The target is a bacterial YHS domain-containing protein: MKGDENDPDEFSVVENKKIYFCCGSCVSKFDENQAYYIKAIPELQKKFTDAELKKIGVDKVELLEQRFCPIYPERIINPNSKTIEYKGKTIYLWSSSAARRWARDADRYYEEAVNAGILK

The starting binder is a nanobody, numbered sequentially along its chain: EVQLVESGGGTVQPGGSLRLSCEVSGTDLIFYDVGWDRQAPGKQRELVATIINFGRIEYADSVKGRFAISRDKDKNTVYLEMNNLKPEDTAVYYCDVELSVMGLRDRPRSWGQGTQVTVSS

All structures here are computed, and the effect of each swap is inferred from those models rather than measured.

The first variant, F31L+V101A+R105G, is predicted to impair binding. In CDR1, L31 keeps the target's F68 but loses A40 and P42. In CDR3, A101 reaches the target's I76 but no longer I41 or F68. G105 retains a backbone hydrogen bond to the target's Y20, but gives up arginine's salt bridge to D9 and its packing on Y20 and F21. The combined loss of contact probably explains the result, though no single swap can be blamed.

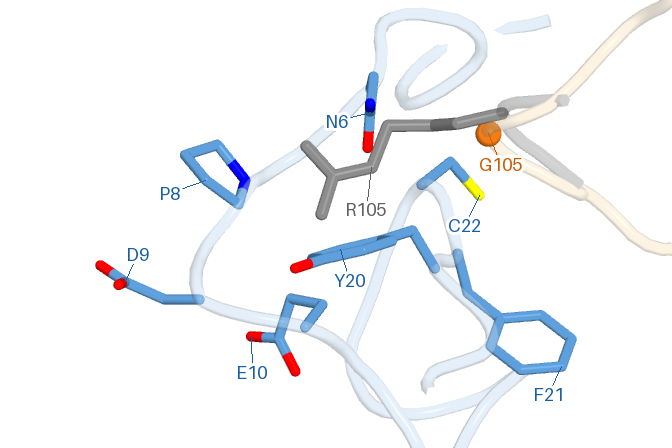
R105G near target residues D9, Y20 and F21, with the old side chain in gray, the new in orange and the target's residues in blue. In every panel, a dashed line is a polar contact in that particular model; the text goes by what most predictions agree on, which may be fewer bonds.

D28E, in CDR1, leaves the prediction about level. Aspartate has no steady partner, while the longer glutamate forms a salt bridge with the target's R67. Surface ion pairs often gain little because they must compete with water. The swap is not kept.

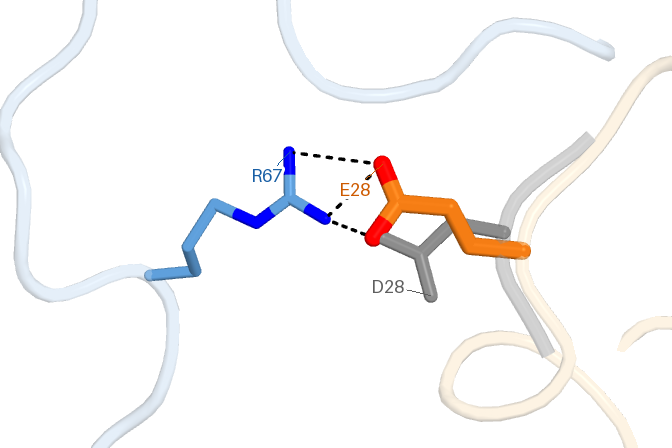
D28E beside the target's R67.

D28E+L29I+G55T comes out ahead in the prediction and becomes the parent, the design on which further swaps are made. E28 again pairs with the target's R67, I29 makes no steady contact, and T55 in CDR2 grazes the target's A116. The binder's framework K73 trades a hydrogen bond to the target's A116 backbone for packing on G117. Since D28E alone changes little, the β-branched newcomers may help by shaping their loops.

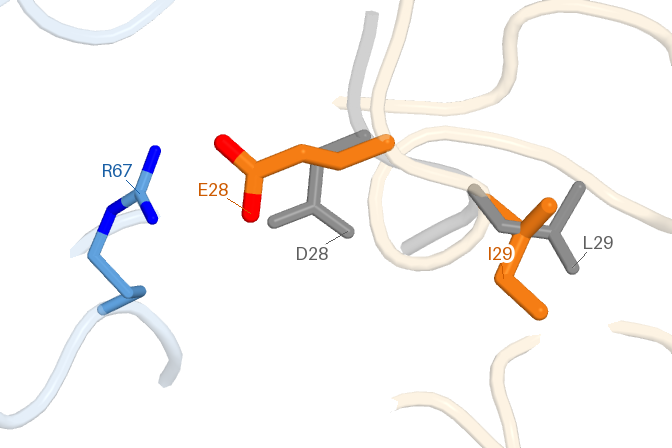
D28E and L29I, with the target's R67.

F31M is predicted to be harmless, with no clear gain, and is not kept. Methionine holds the target's F68 but lets go of A40 and P42, while the binder's P108 picks up the target's E43. The aromatic ring therefore seems dispensable.

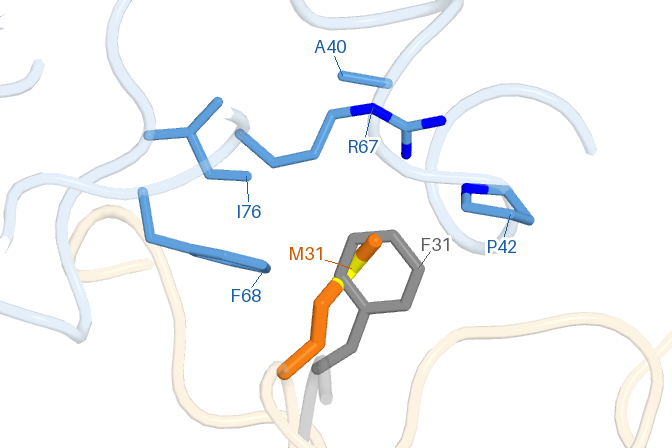
F31M near target residues A40, P42 and F68.

F31Y+E98G+V101I is expected to be a much weaker binder. Y31 preserves phenylalanine's packing and adds hydrogen bonds to the target's R67 and A40 backbone, but the binder's E28 loses its salt bridge. I101 keeps the target's I41 and exchanges F68 for E74 and I76. CDR3 position 98 has no steady contact before or after. These contacts do not explain so large a drop; glycine may loosen the base of the loop, but that is untested on its own.

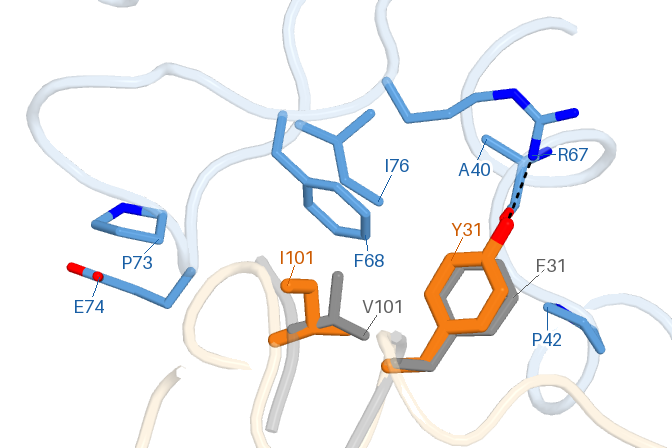
F31Y and V101I among target residues A40, R67, F68, E74 and I76.

Reverting with E28D makes little difference to the prediction, although it removes the salt bridge to the target's R67. The parent keeps E28, but its advantage over the start probably comes from L29I, G55T or both.

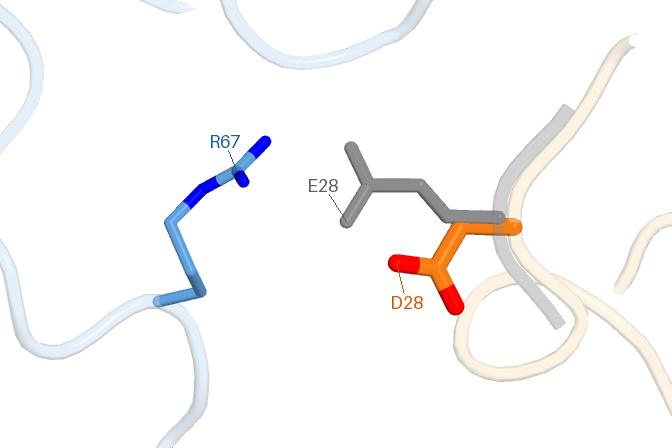
E28D beside the target's R67.

With Y32K+L99R+M102D, predicted binding is severely impaired. The complex no longer settles into a reliable arrangement, so new contacts cannot be read. In the parent, Y32 of CDR1 hydrogen-bonds to the target's E43, L99 of CDR3 packs against that same residue, and M102 lies among the target's Y37, I41, R75, I76 and W94. Burying a carboxylate in this largely hydrophobic pocket would be costly, though all three new charges are suspects.

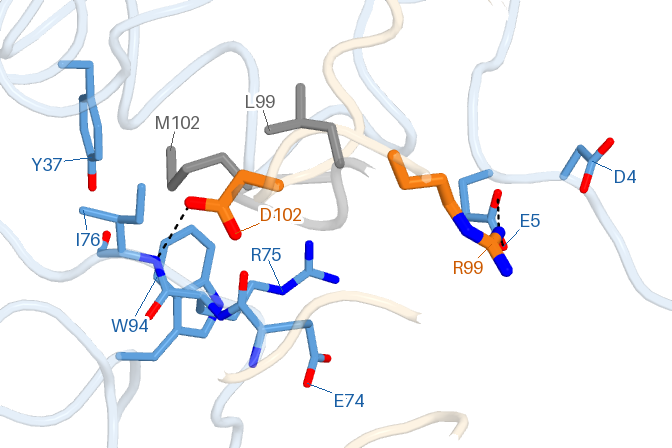
M102D and L99R, with target residues including Y37, R75, I76 and W94.

F54W, in CDR2, is predicted to be neutral and is not adopted. Phenylalanine rests on the target's F68, P73 and I118, whereas tryptophan rests on A116. The larger ring apparently finds an alternative seat of similar value.

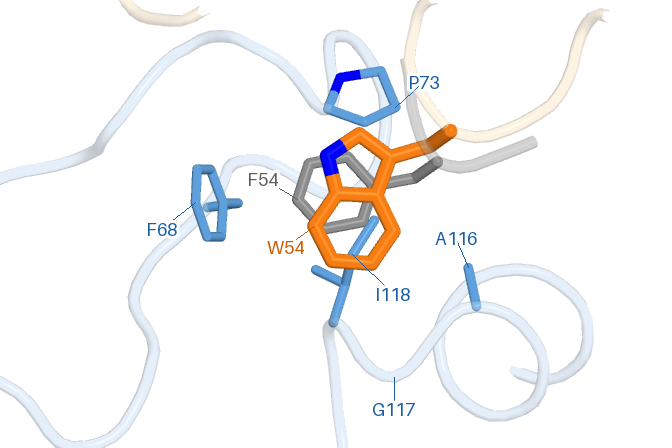
F54W near target residues F68, P73, A116 and I118.

V101R comes out behind in the prediction. Valine packs on the target's I41 and F68; arginine keeps F68, loses I41 and lies against E74 without forming a salt bridge. A long, charged side chain seems a poor substitute for a compact one on this nonpolar patch.

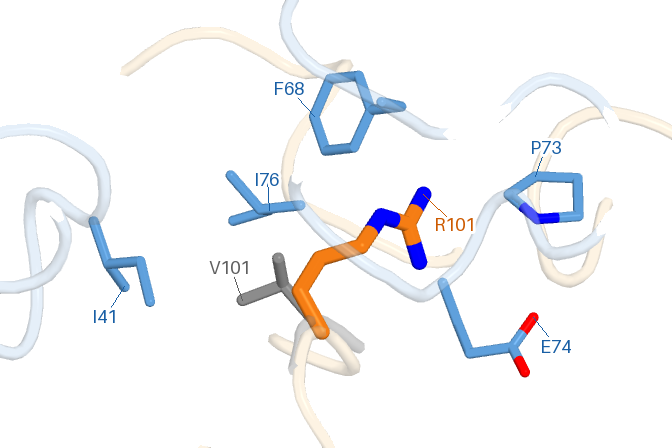
V101R among target residues I41, F68 and E74.

L104R, in CDR3, is predicted to be very harmful. Leucine fits against the target's F21, I41 and L44. Arginine gains a hydrogen bond to the Y20 backbone, but loses I41 and brings positive charge close to the target's K47. The binder's V101 also loses I41, and its R105 loses the backbone bond to Y20. Repulsion and disturbed loop packing are the likely costs.

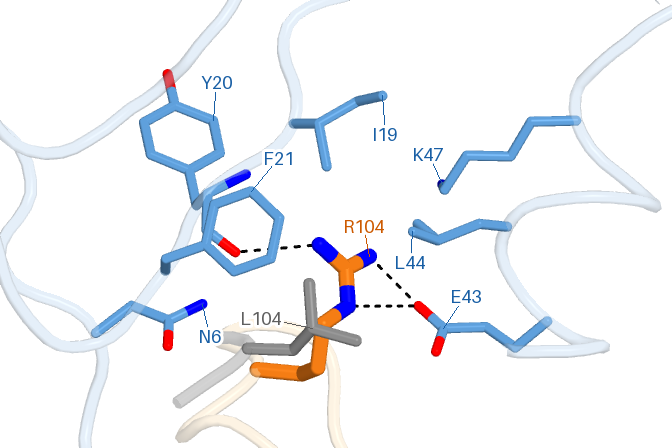
L104R near target residues Y20, F21, L44 and K47.

F31V is predicted to improve binding and is carried into the parent. Where phenylalanine packs on the target's A40, P42 and F68, valine only brushes A40 and F68. Other binder residues gain packing, however: I30 on the target's R67, Y32 on E43 and L99 on I41. A short, branched residue may let them settle closer, a benefit the longer methionine does not appear to offer.

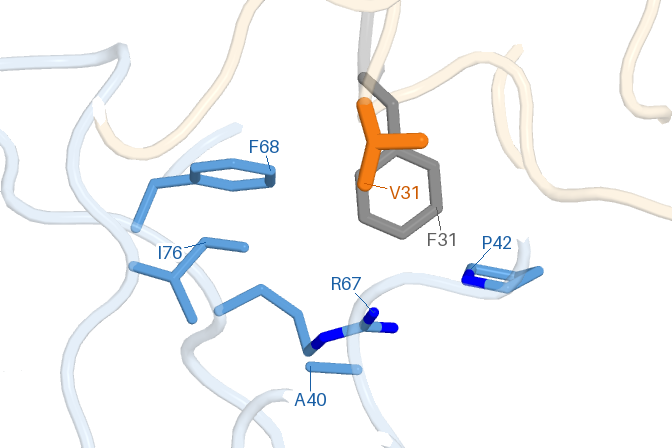
F31V near target residues A40, P42, R67 and F68.

The CDR3 swap S100N has no appreciable predicted effect and is left out. Serine only skims the target's E74, and asparagine has no steady partner, so little is at stake in this exchange.

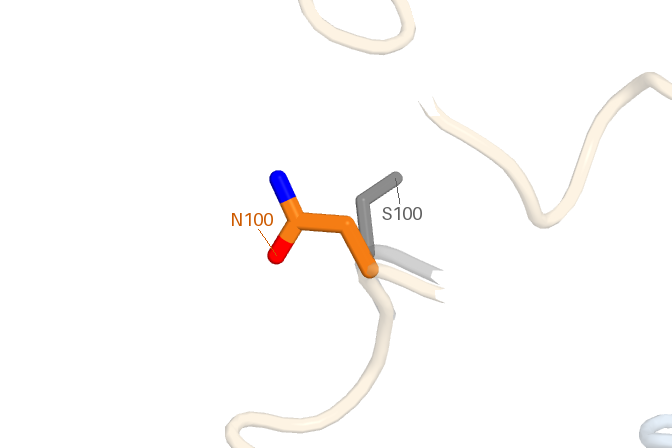
S100N, with no target residue near enough to be drawn.

The N53L variant is expected to be a stronger binder and takes over as the parent. In CDR2, asparagine lightly touches the target's P73 and E74, while leucine packs against E74, presumably along its nonpolar stem. The binder's T55 replaces F54 on the target's P73. Although binder K73 and M102 lose packing on the target's G117 and I41 respectively, the rearranged loop seems to fit better overall.

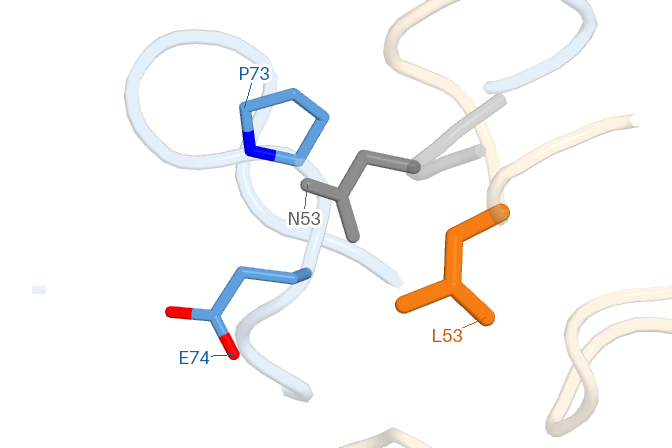
N53L beside the target's P73 and E74.

F54T falls far behind in the prediction. In this parent, phenylalanine covers the target's F68, G117 and I118, but threonine makes only glancing contact with P73, A116 and I118. Since tryptophan is tolerated in an earlier parent, the position probably needs a large hydrophobic surface, which threonine cannot supply.

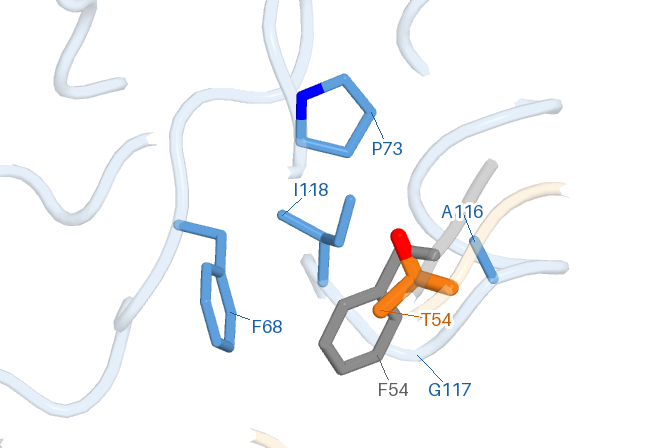
F54T near target residues F68, P73, A116, G117 and I118.

L53F is predicted to impair binding. The ring packs on the target's E74 as leucine does, but the binder's T55 loses the target's P73, and the packing regained by binder K73 and M102 does not compensate. With both asparagine and phenylalanine behind leucine, the site appears to favor a nonpolar side chain of moderate size.

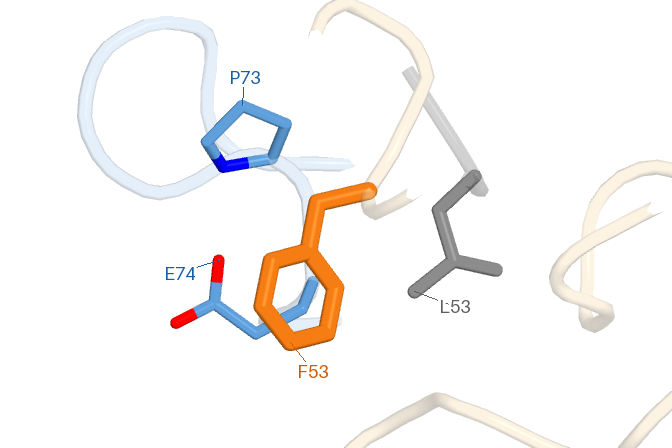
L53F beside the target's P73 and E74.

F54M+G103S+R105K is expected to be a weaker binder. M54 keeps phenylalanine's partners. S103, in CDR3, retains the backbone bond to the target's C22 and adds a hydrogen bond to R75. K105 keeps the backbone bond to the target's Y20, packs on Y20, F21 and now C22, but loses arginine's hydrogen bond to the F21 backbone. That loss, or strain from replacing glycine, could matter, but the contacts offer no clear explanation.

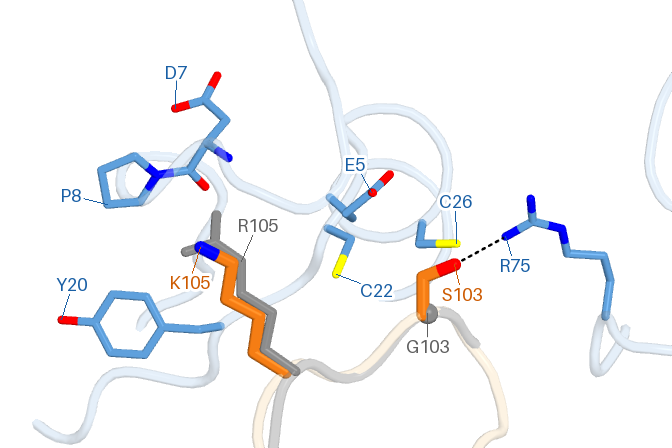
R105K and G103S near target residues Y20, C22 and R75.

L104T is predicted to be harmful. Threonine still reaches the target's F21, but not I41 or L44. Because a drop occurs here without any added charge, leucine's hydrophobic fit is probably valuable in itself.

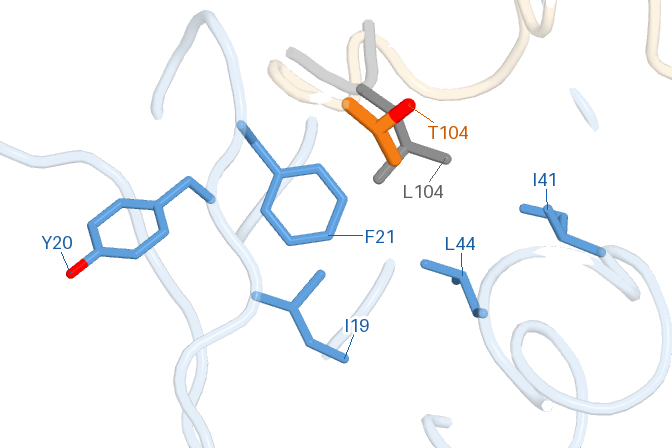
L104T among target residues F21, I41 and L44.

D106L, in CDR3, comes out behind in the prediction. Aspartate forms a salt bridge with the target's K47, which leucine scarcely touches, and the binder's Y32 also loses its packing on the target's E43. Unlike the ion pair at position 28, this one appears to contribute, perhaps by holding the loop in place.

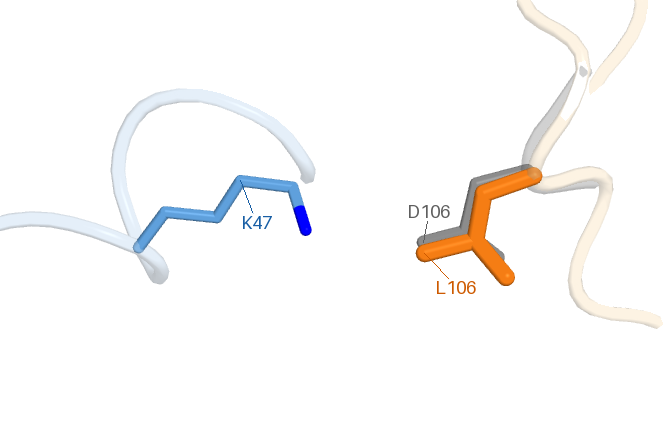
D106L beside the target's K47.

The best design overall carries D28E+L29I+F31V+N53L+G55T. It has a confidently modelled interface and is expected to be a much stronger binder than the start.

Its sequence is: EVQLVESGGGTVQPGGSLRLSCEVSGTEIIVYDVGWDRQAPGKQRELVATIILFTRIEYADSVKGRFAISRDKDKNTVYLEMNNLKPEDTAVYYCDVELSVMGLRDRPRSWGQGTQVTVSS

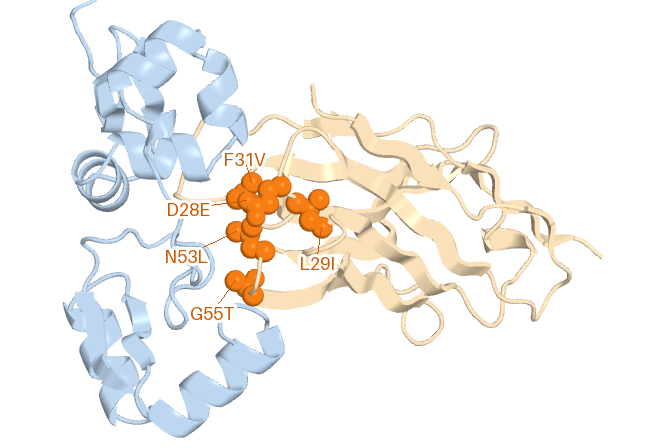
The final complex, with the target in pale blue, the binder in pale orange and the side chains that differ from the start as orange spheres.

Against this target, the predictions favor a hydrophobic CDR3 supported by backbone hydrogen bonds. Binder position 104 suits leucine against the target's F21, I41 and L44, and position 101 suits compact valine against I41, F68 and I76. An acid at 106 pairs with the target's K47. The binder's M102 fills the pocket around the target's Y37, I76 and W94, its G103 and R105 bond to the target's backbone at C22 and Y20, and its Y32 and L99 meet the target's E43. These residues are sensible to keep, although they are only ever changed in combination.

In the other loops, the predictions favor a large aromatic at binder position 54 near the target's F68 and I118, leucine at 53 against E74, and small valine at 31, with I29 and T55 retained together. Either acid serves at 28, and serine or asparagine at 100. They disfavor arginine at 101 or 104, small polar residues at 54 or 104, phenylalanine at 53 and loss of the acid at 106. Added hydrogen bonds or salt bridges do not by themselves promise stronger predicted binding, especially when hydrophobic packing is lost in exchange.